# Interface chemistry of a minibinder against a bacterial YcgL domain

A strand tyrosine, able both to pack and to hydrogen-bond, distinguished the binding site on the bacterial YcgL domain-containing protein ENK38_02810. The site also included aliphatic strand residues, several arginines and a proline-rich tail.

Target sequence: MHCAIYRCSKRPETYLYVAISDGEADFSRLPEALLASLGRREHVMDLELTPERTLARVERDEVVKALAEQGFFLQMPPPIPEI

The starting design was a helical minibinder of 94 residues: MIEELIKEANELIEETENLIEETREAFKAGASKKELKKIYKAAKKLEKEITKLAKKVQKVAQHEQIDELIKAFFDLNESKFFVRIAMKKLKERL

Predicted starting complex, target first:
Amino acid sequence: MHCAIYRCSKRPETYLYVAISDGEADFSRLPEALLASLGRREHVMDLELTPERTLARVERDEVVKALAEQGFFLQMPPPIPEI
Amino acid sequence: MIEELIKEANELIEETENLIEETREAFKAGASKKELKKIYKAAKKLEKEITKLAKKVQKVAQHEQIDELIKAFFDLNESKFFVRIAMKKLKERL
Repeated sequence: MHCAIYRCSKRPETYLYVAISDGEADFSRLPEALLASLGRREHVMDLELTPERTLARVERDEVVKALAEQGFFLQMPPPIPEI
Repeated sequence: MIEELIKEANELIEETENLIEETREAFKAGASKKELKKIYKAAKKLEKEITKLAKKVQKVAQHEQIDELIKAFFDLNESKFFVRIAMKKLKERL
């Protein structure tokens, strides 16, 4: 599975993964309200989600499942450390 | 090259952990504004170093999809986020 990863202007450390279809990120399955709430998208990278791939803060299988079921995955910010 | 980027990333991540702990301890001890300003300057420098390295790692990771590089990109941005939180809290006390 191939996806595009975006950084969101309104949400620090929030990443949007979108399935790539025919060489392009497919936003047709994303709710318009979701897109508006995230602000401008800045492309970070395209990523191949192979069975062997490990991700830093999310499980590869969770991302693949979300992309298949709803067309996107939203990676939330990390827990804020107490200072 | 790739190994050096990962090593540099891990060093900045560790520096971030140390900065967060130093900031926490300074607040707990009621550190002077002079001491807080010193930590703030270190945090500002670290934030710039993380930003530069994260951009370099992102560029390489786009072409070389190695799990460790991809992880380093996200870890660096997480560290930057934590440093910025510390900077904000320090600034409020200065």

All structures and outcomes described here were predicted by computation, and none was measured. Each candidate was made from the current lead, the best design up to that point, and compared with it. At the outset, binder helix 3 ran across target Y15 toward the tail, helix 1 met the tail's end, and helix 2 and the following loop lay along target V44 to E48.

## Helix 3 and the target's strands

The swap F73→Y in helix 3 left the ranking about the same. Phenylalanine had rested against target V44 and M45, whereas tyrosine kept V44 and hydrogen-bonded to target R7, with binder I70 picking up M45. The exchange appeared to be an even one and was not kept.

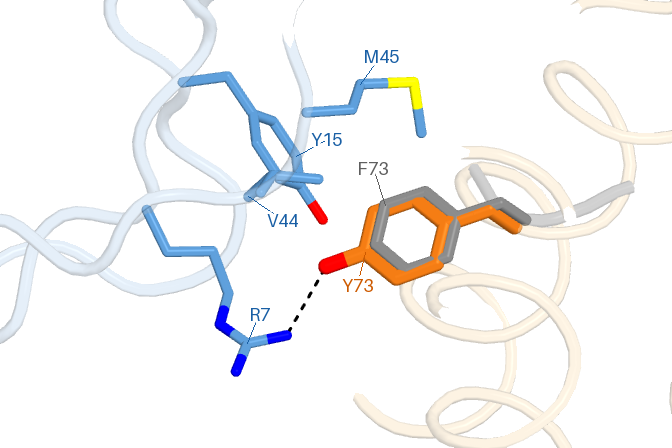
F73→Y is shown with the old side chain in gray, the new one in orange and target R7, Y15, V44 and M45 in blue. Only one of the repeated predictions is pictured each time, with dashes for its possible hydrogen bonds; a bond that most other predictions lack is treated as absent in the text.

One helical turn along, N77→S also ranked level with the starting design and was set aside. The shorter serine traded asparagine's hydrogen bond to target R7 for bonds to target E13 and Y15, suggesting that either set of polar partners would serve.

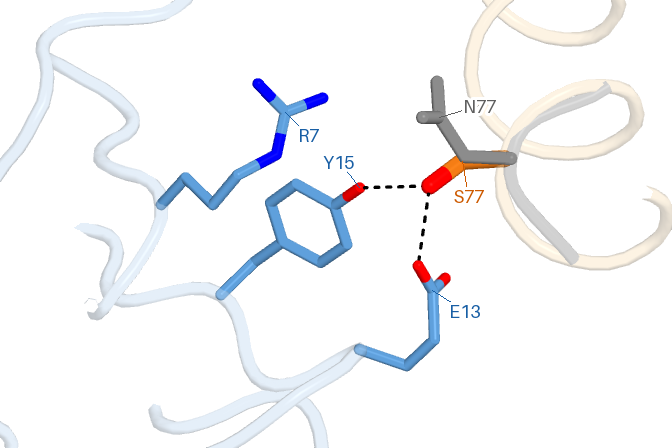
N77→S is shown near target R7, E13 and Y15.

Q65→W, in the loop before helix 3, was inferior by the score and was dropped. Glutamine had hydrogen-bonded to the backbone of target D46 and E48 and to target R53. Tryptophan lay against D46, L47 and E48 but retained only the bond to D46. Its ring nitrogen can only donate, whereas an amide also accepts, which probably suited the exposed backbone better.

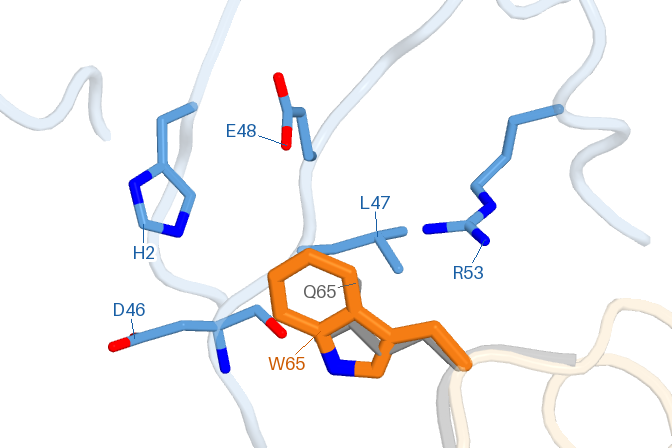
Q65→W appears beside target D46, L47, E48 and R53.

Back in helix 3, F73→M made no appreciable difference to the rank and was not adopted. Methionine covered target V44 and M45 as the ring had, so aromaticity seemed dispensable. Nearby, target R7 switched its hydrogen bond from binder N77 to Q58, binder Q65 and I70 gained target M45, and some packing on target L47 and I5 was lost.

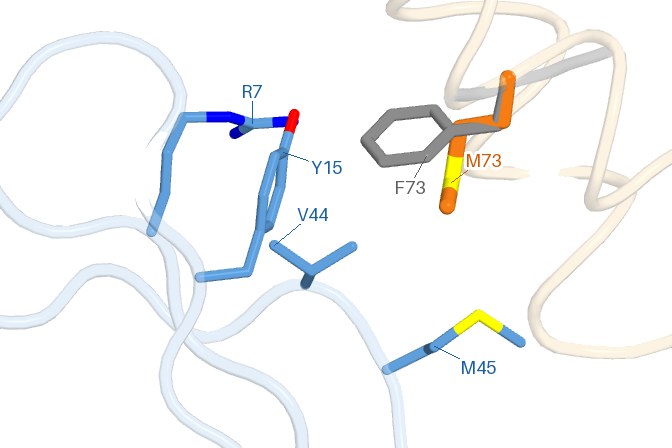
F73→M is drawn with target R7, Y15, V44 and M45.

## The proline-rich tail and its surroundings

The candidate carrying F81→Y in helix 3 was neither superior nor inferior by the score, and the lead stood. Both rings lay against target P12, E13, P78 and I80, and the added hydroxyl found no hydrogen-bonding partner on the target.

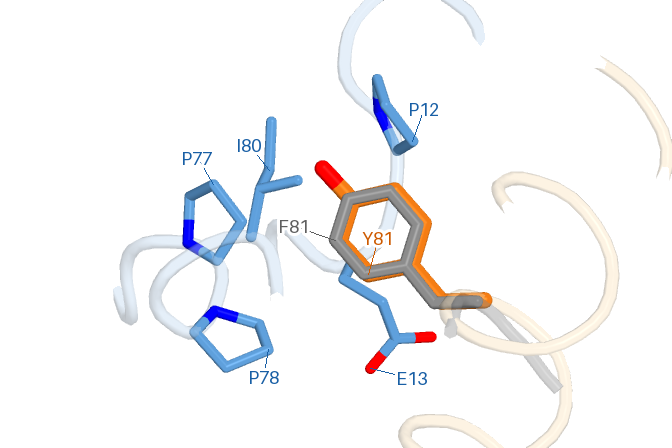
F81→Y sits among target P12, E13, P77, P78 and I80.

A larger ring at that position, F81→W, likewise ranked about the same and did not replace the lead. Tryptophan preserved those contacts and also reached target P77. Proline rings pack well against aromatic faces, which may explain why all three aromatics were accommodated.

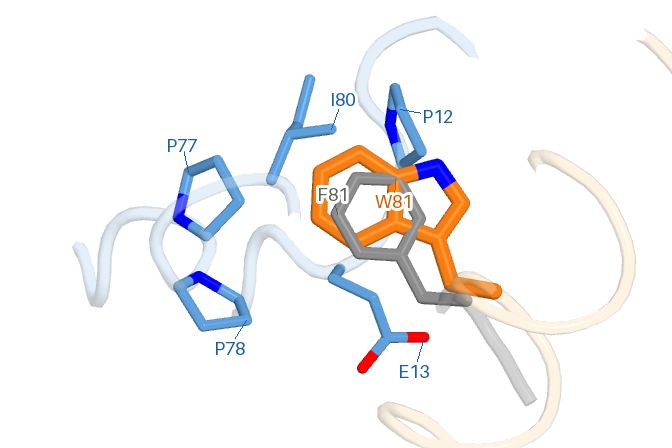
F81→W is shown with target P12, E13, P77, P78 and I80.

Q62→N/E78→P, in helices 2 and 3 respectively, ranked worse and was discarded. Asparagine still touched target M45 and added a hydrogen bond to the backbone of target D46. Proline gave up glutamate's salt bridge to target R57 and only grazed target P78, while binder K80 came close to the similarly charged target R7. Proline may have strained the helix, but neither swap was tested alone.

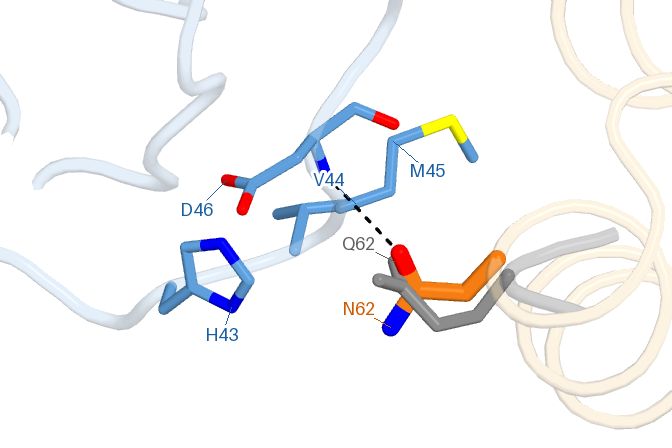
The Q62→N swap is shown beside target H43, V44, M45 and D46.

With E78→Q, the ranking held steady and the lead was unchanged. Glutamine stayed against target P78 without the salt bridge to target R57, implying that this charge pair contributed little net benefit.

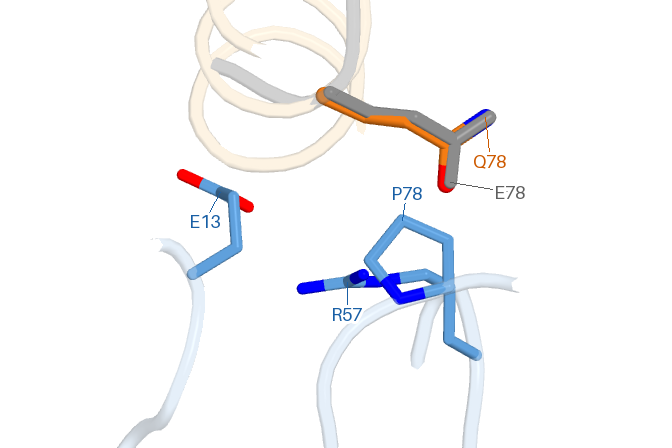
E78→Q appears with target E13, R57 and P78.

In helix 1, R24→K was comparable to the lead by the score and was not retained. Arginine's hydrogen bond to the backbone of target E82 gave way to lysine packing against target I83, apparently an equivalent way to meet the tail.

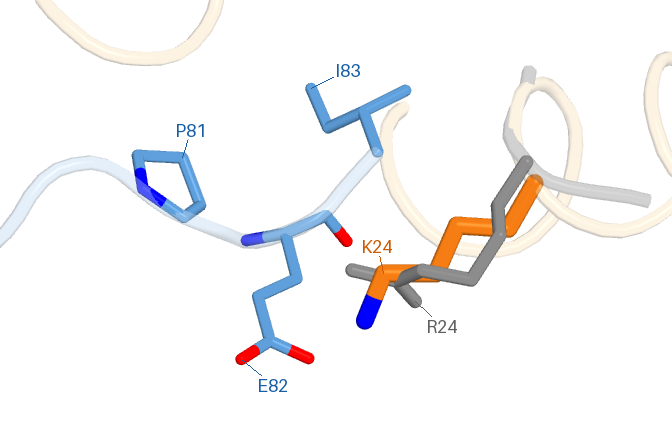
R24→K is drawn beside target P81, E82 and I83.

## The binder's amino terminus and the target's loops

M1→S, at the binder's amino terminus, ranked better, and this candidate became the current lead. Neither residue made a persistent contact with the target, so the contacts did not explain the gain.

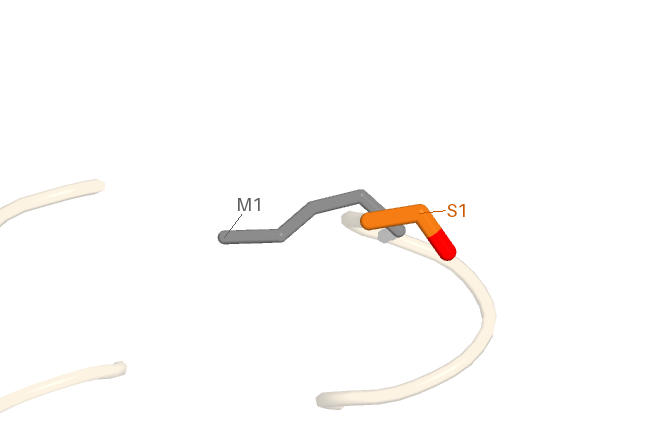
M1→S is shown with no target residue close enough to draw.

The helix 3 pair D67→N/F81→W was superior by the score, and both swaps were carried forward. Aspartate had formed a salt bridge with target R53 and hydrogen bonds with target T54. Asparagine hydrogen-bonded to R53 and to the backbone of target E52 and T54, while the side chain of binder Q65 lost its bond to R53. Tryptophan touched the same target residues as phenylalanine, which by now also reached P77. Because F81→W alone had been neutral in an earlier lead, the gain more plausibly came from asparagine, whose amide can donate to backbone carbonyls, although a joint effect remained possible.

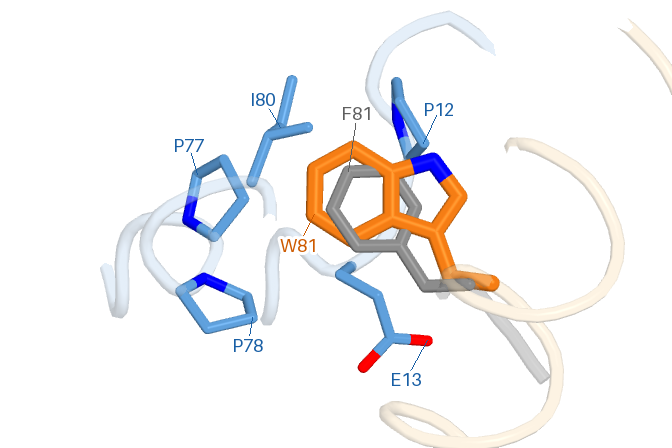
The F81→W swap is shown among target P12, E13, P77, P78 and I80.

## The strand edge and the middle of the site

Q62→K in helix 2 ranked on a par with the new lead and was passed over. In this lead, glutamine touched target M45 and hydrogen-bonded to the backbone of target V44. Lysine kept only the packing, so the bond seemed to matter little.

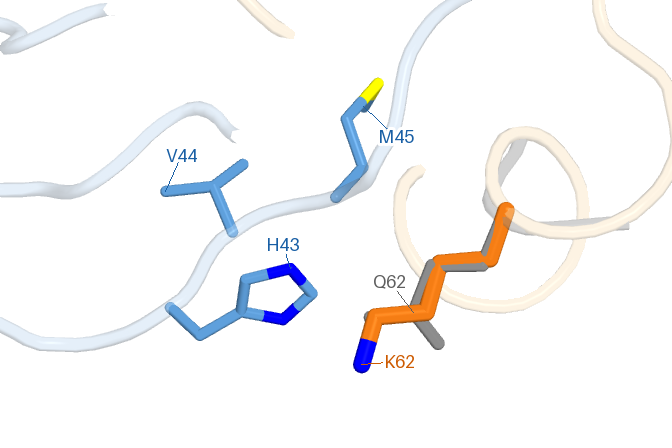
Q62→K lies near target H43, V44 and M45.

Q65→L/N67→Y, where the loop entered helix 3, ranked far worse and was rejected. Leucine retained a main-chain hydrogen bond to target R53 but lost the bonds to the backbone of target D46 and E48 and the contact with L47. Tyrosine leaned on target T54 and L55 in place of asparagine's bonds to E52, R53 and T54. Removing both amides probably dismantled a polar network that packing could not replace, though the share of each swap was unknown.

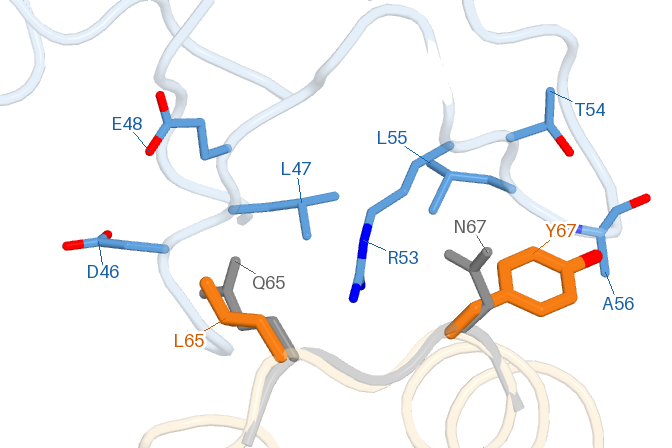
Q65→L/N67→Y is drawn with target D46 to E48 and R53 to A56.

By the score, F74→N in the middle of helix 3 was far inferior, so phenylalanine stayed. The ring had packed against target Y15 and A56, whereas asparagine reached only A56. Binder N77 shifted its hydrogen bond from target R7 to Y15, and binder N67 and K71 lost packing contacts. A new bond from binder W81 to the backbone of target P78 evidently did not compensate. The likeliest cause was the loss of a large nonpolar surface against the target's tyrosine.

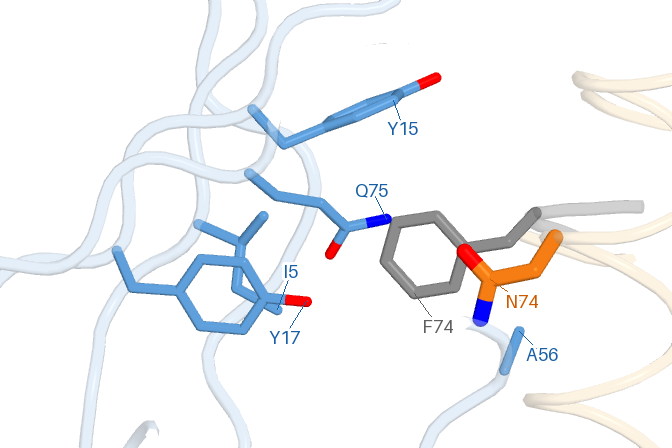
F74→N is shown with target I5, Y15, Y17, A56 and Q75.

A turn further along, E78→A ranked better and was taken into the lead. Glutamate's salt bridge to target R57 and its contact with target P78 disappeared. Instead, the alanine backbone hydrogen-bonded to target E13, and binder F73 gained contact with target Y15. Since glutamine had removed the charge without benefit in an earlier lead, alanine's small size and preference for helices may have helped helix 3 settle against the target. Proline, though also compact, tends to disrupt helices.

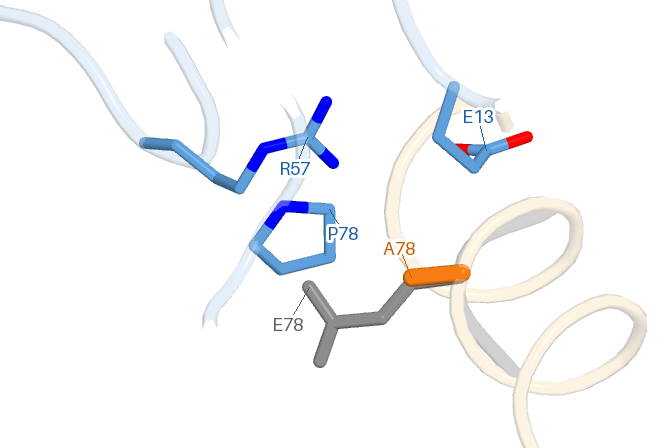
E78→A appears near target E13, R57 and P78.

## Helices 1 and 2, behind and beside the interface

E35→T in helix 2 produced no clear change in rank and was not kept. Neither side chain engaged the target consistently, and an added hydrogen bond between binder N67 and target T54 brought no evident advantage.

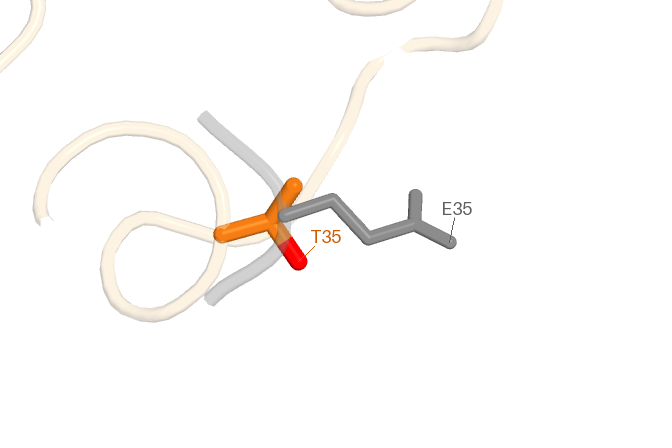
E35→T is shown without target residues, none being near enough to draw.

The helix 1 swap E14→Q matched the lead by the score without displacing it. It removed a charge at a position that had no lasting target contact before or after.

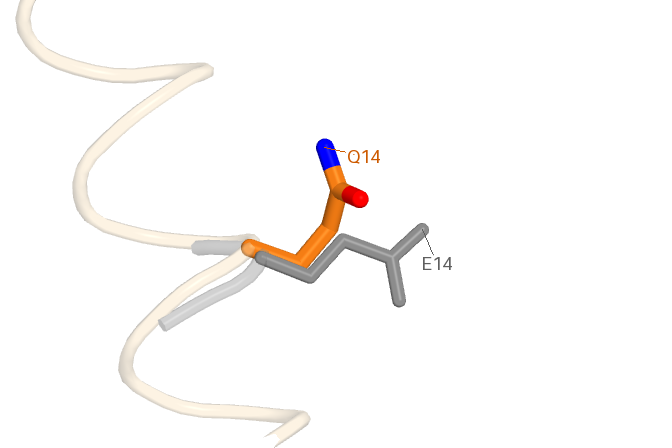
E14→Q is shown at a position too distant for target residues to be drawn.

Also in helix 1, I6→L ranked much as the lead did and was left out. One aliphatic side chain replaced another of equal size, and neither held a contact with the target.

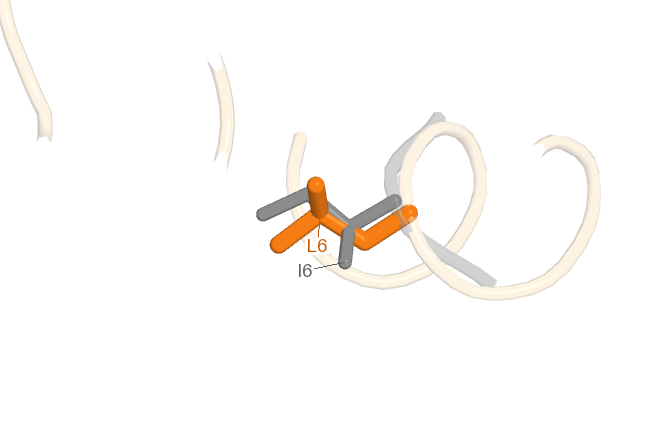
I6→L appears with no target residue in drawing range.

Q62→K, repeated on the lead that now carried A78, again ranked about the same and was not adopted. Lysine once more kept target M45 and gave up the bond to the backbone of target V44. Binder F74 gained target I5 while binder F73 lost target Y15, shifts that may have offset each other.

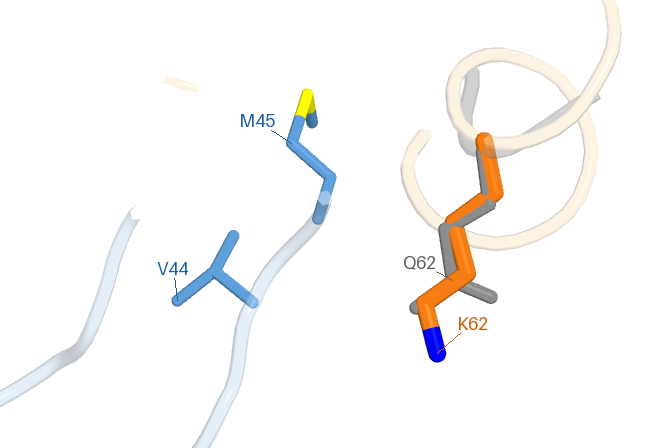
Q62→K is drawn beside target V44 and M45.

## The interface as a whole

The best design overall carried M1→S/D67→N/E78→A/F81→W. It ranked far better than the starting design, and its interface was predicted with confidence.

Final sequence: SIEELIKEANELIEETENLIEETREAFKAGASKKELKKIYKAAKKLEKEITKLAKKVQKVAQHEQINELIKAFFDLNASKWFVRIAMKKLKERL

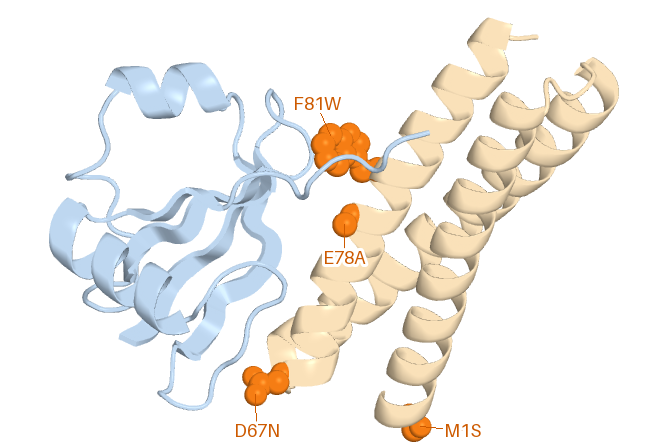
The final complex is shown with the target in pale blue, the binder in pale orange and the side chains that differ from the start as orange spheres.

The predictions favored a binder with a nonpolar middle and amides at one flank. Binder position 74 called for a large hydrophobic side chain, here phenylalanine, against target Y15 and A56. Glutamine at binder position 65 suited the backbone of target D46 and E48, and asparagine at 67 probably suited the target loop from E52 to T54. At binder position 78, alanine was preferred to a glutamate that formed a salt bridge.

Other binder positions were more permissive. Position 81 accepted each aromatic tried against the target's prolines, 73 accepted phenylalanine, tyrosine or methionine, and 24, 62 and 77 tolerated polar alternatives. Binder I20, T23, F27, F82, I85 and K89 lined the target's tail but were never varied. The predictions argued against a small polar residue at 74, against bulky or hydrophobic replacements for the amides at 65 and probably 67, and, more tentatively, against proline within helix 3.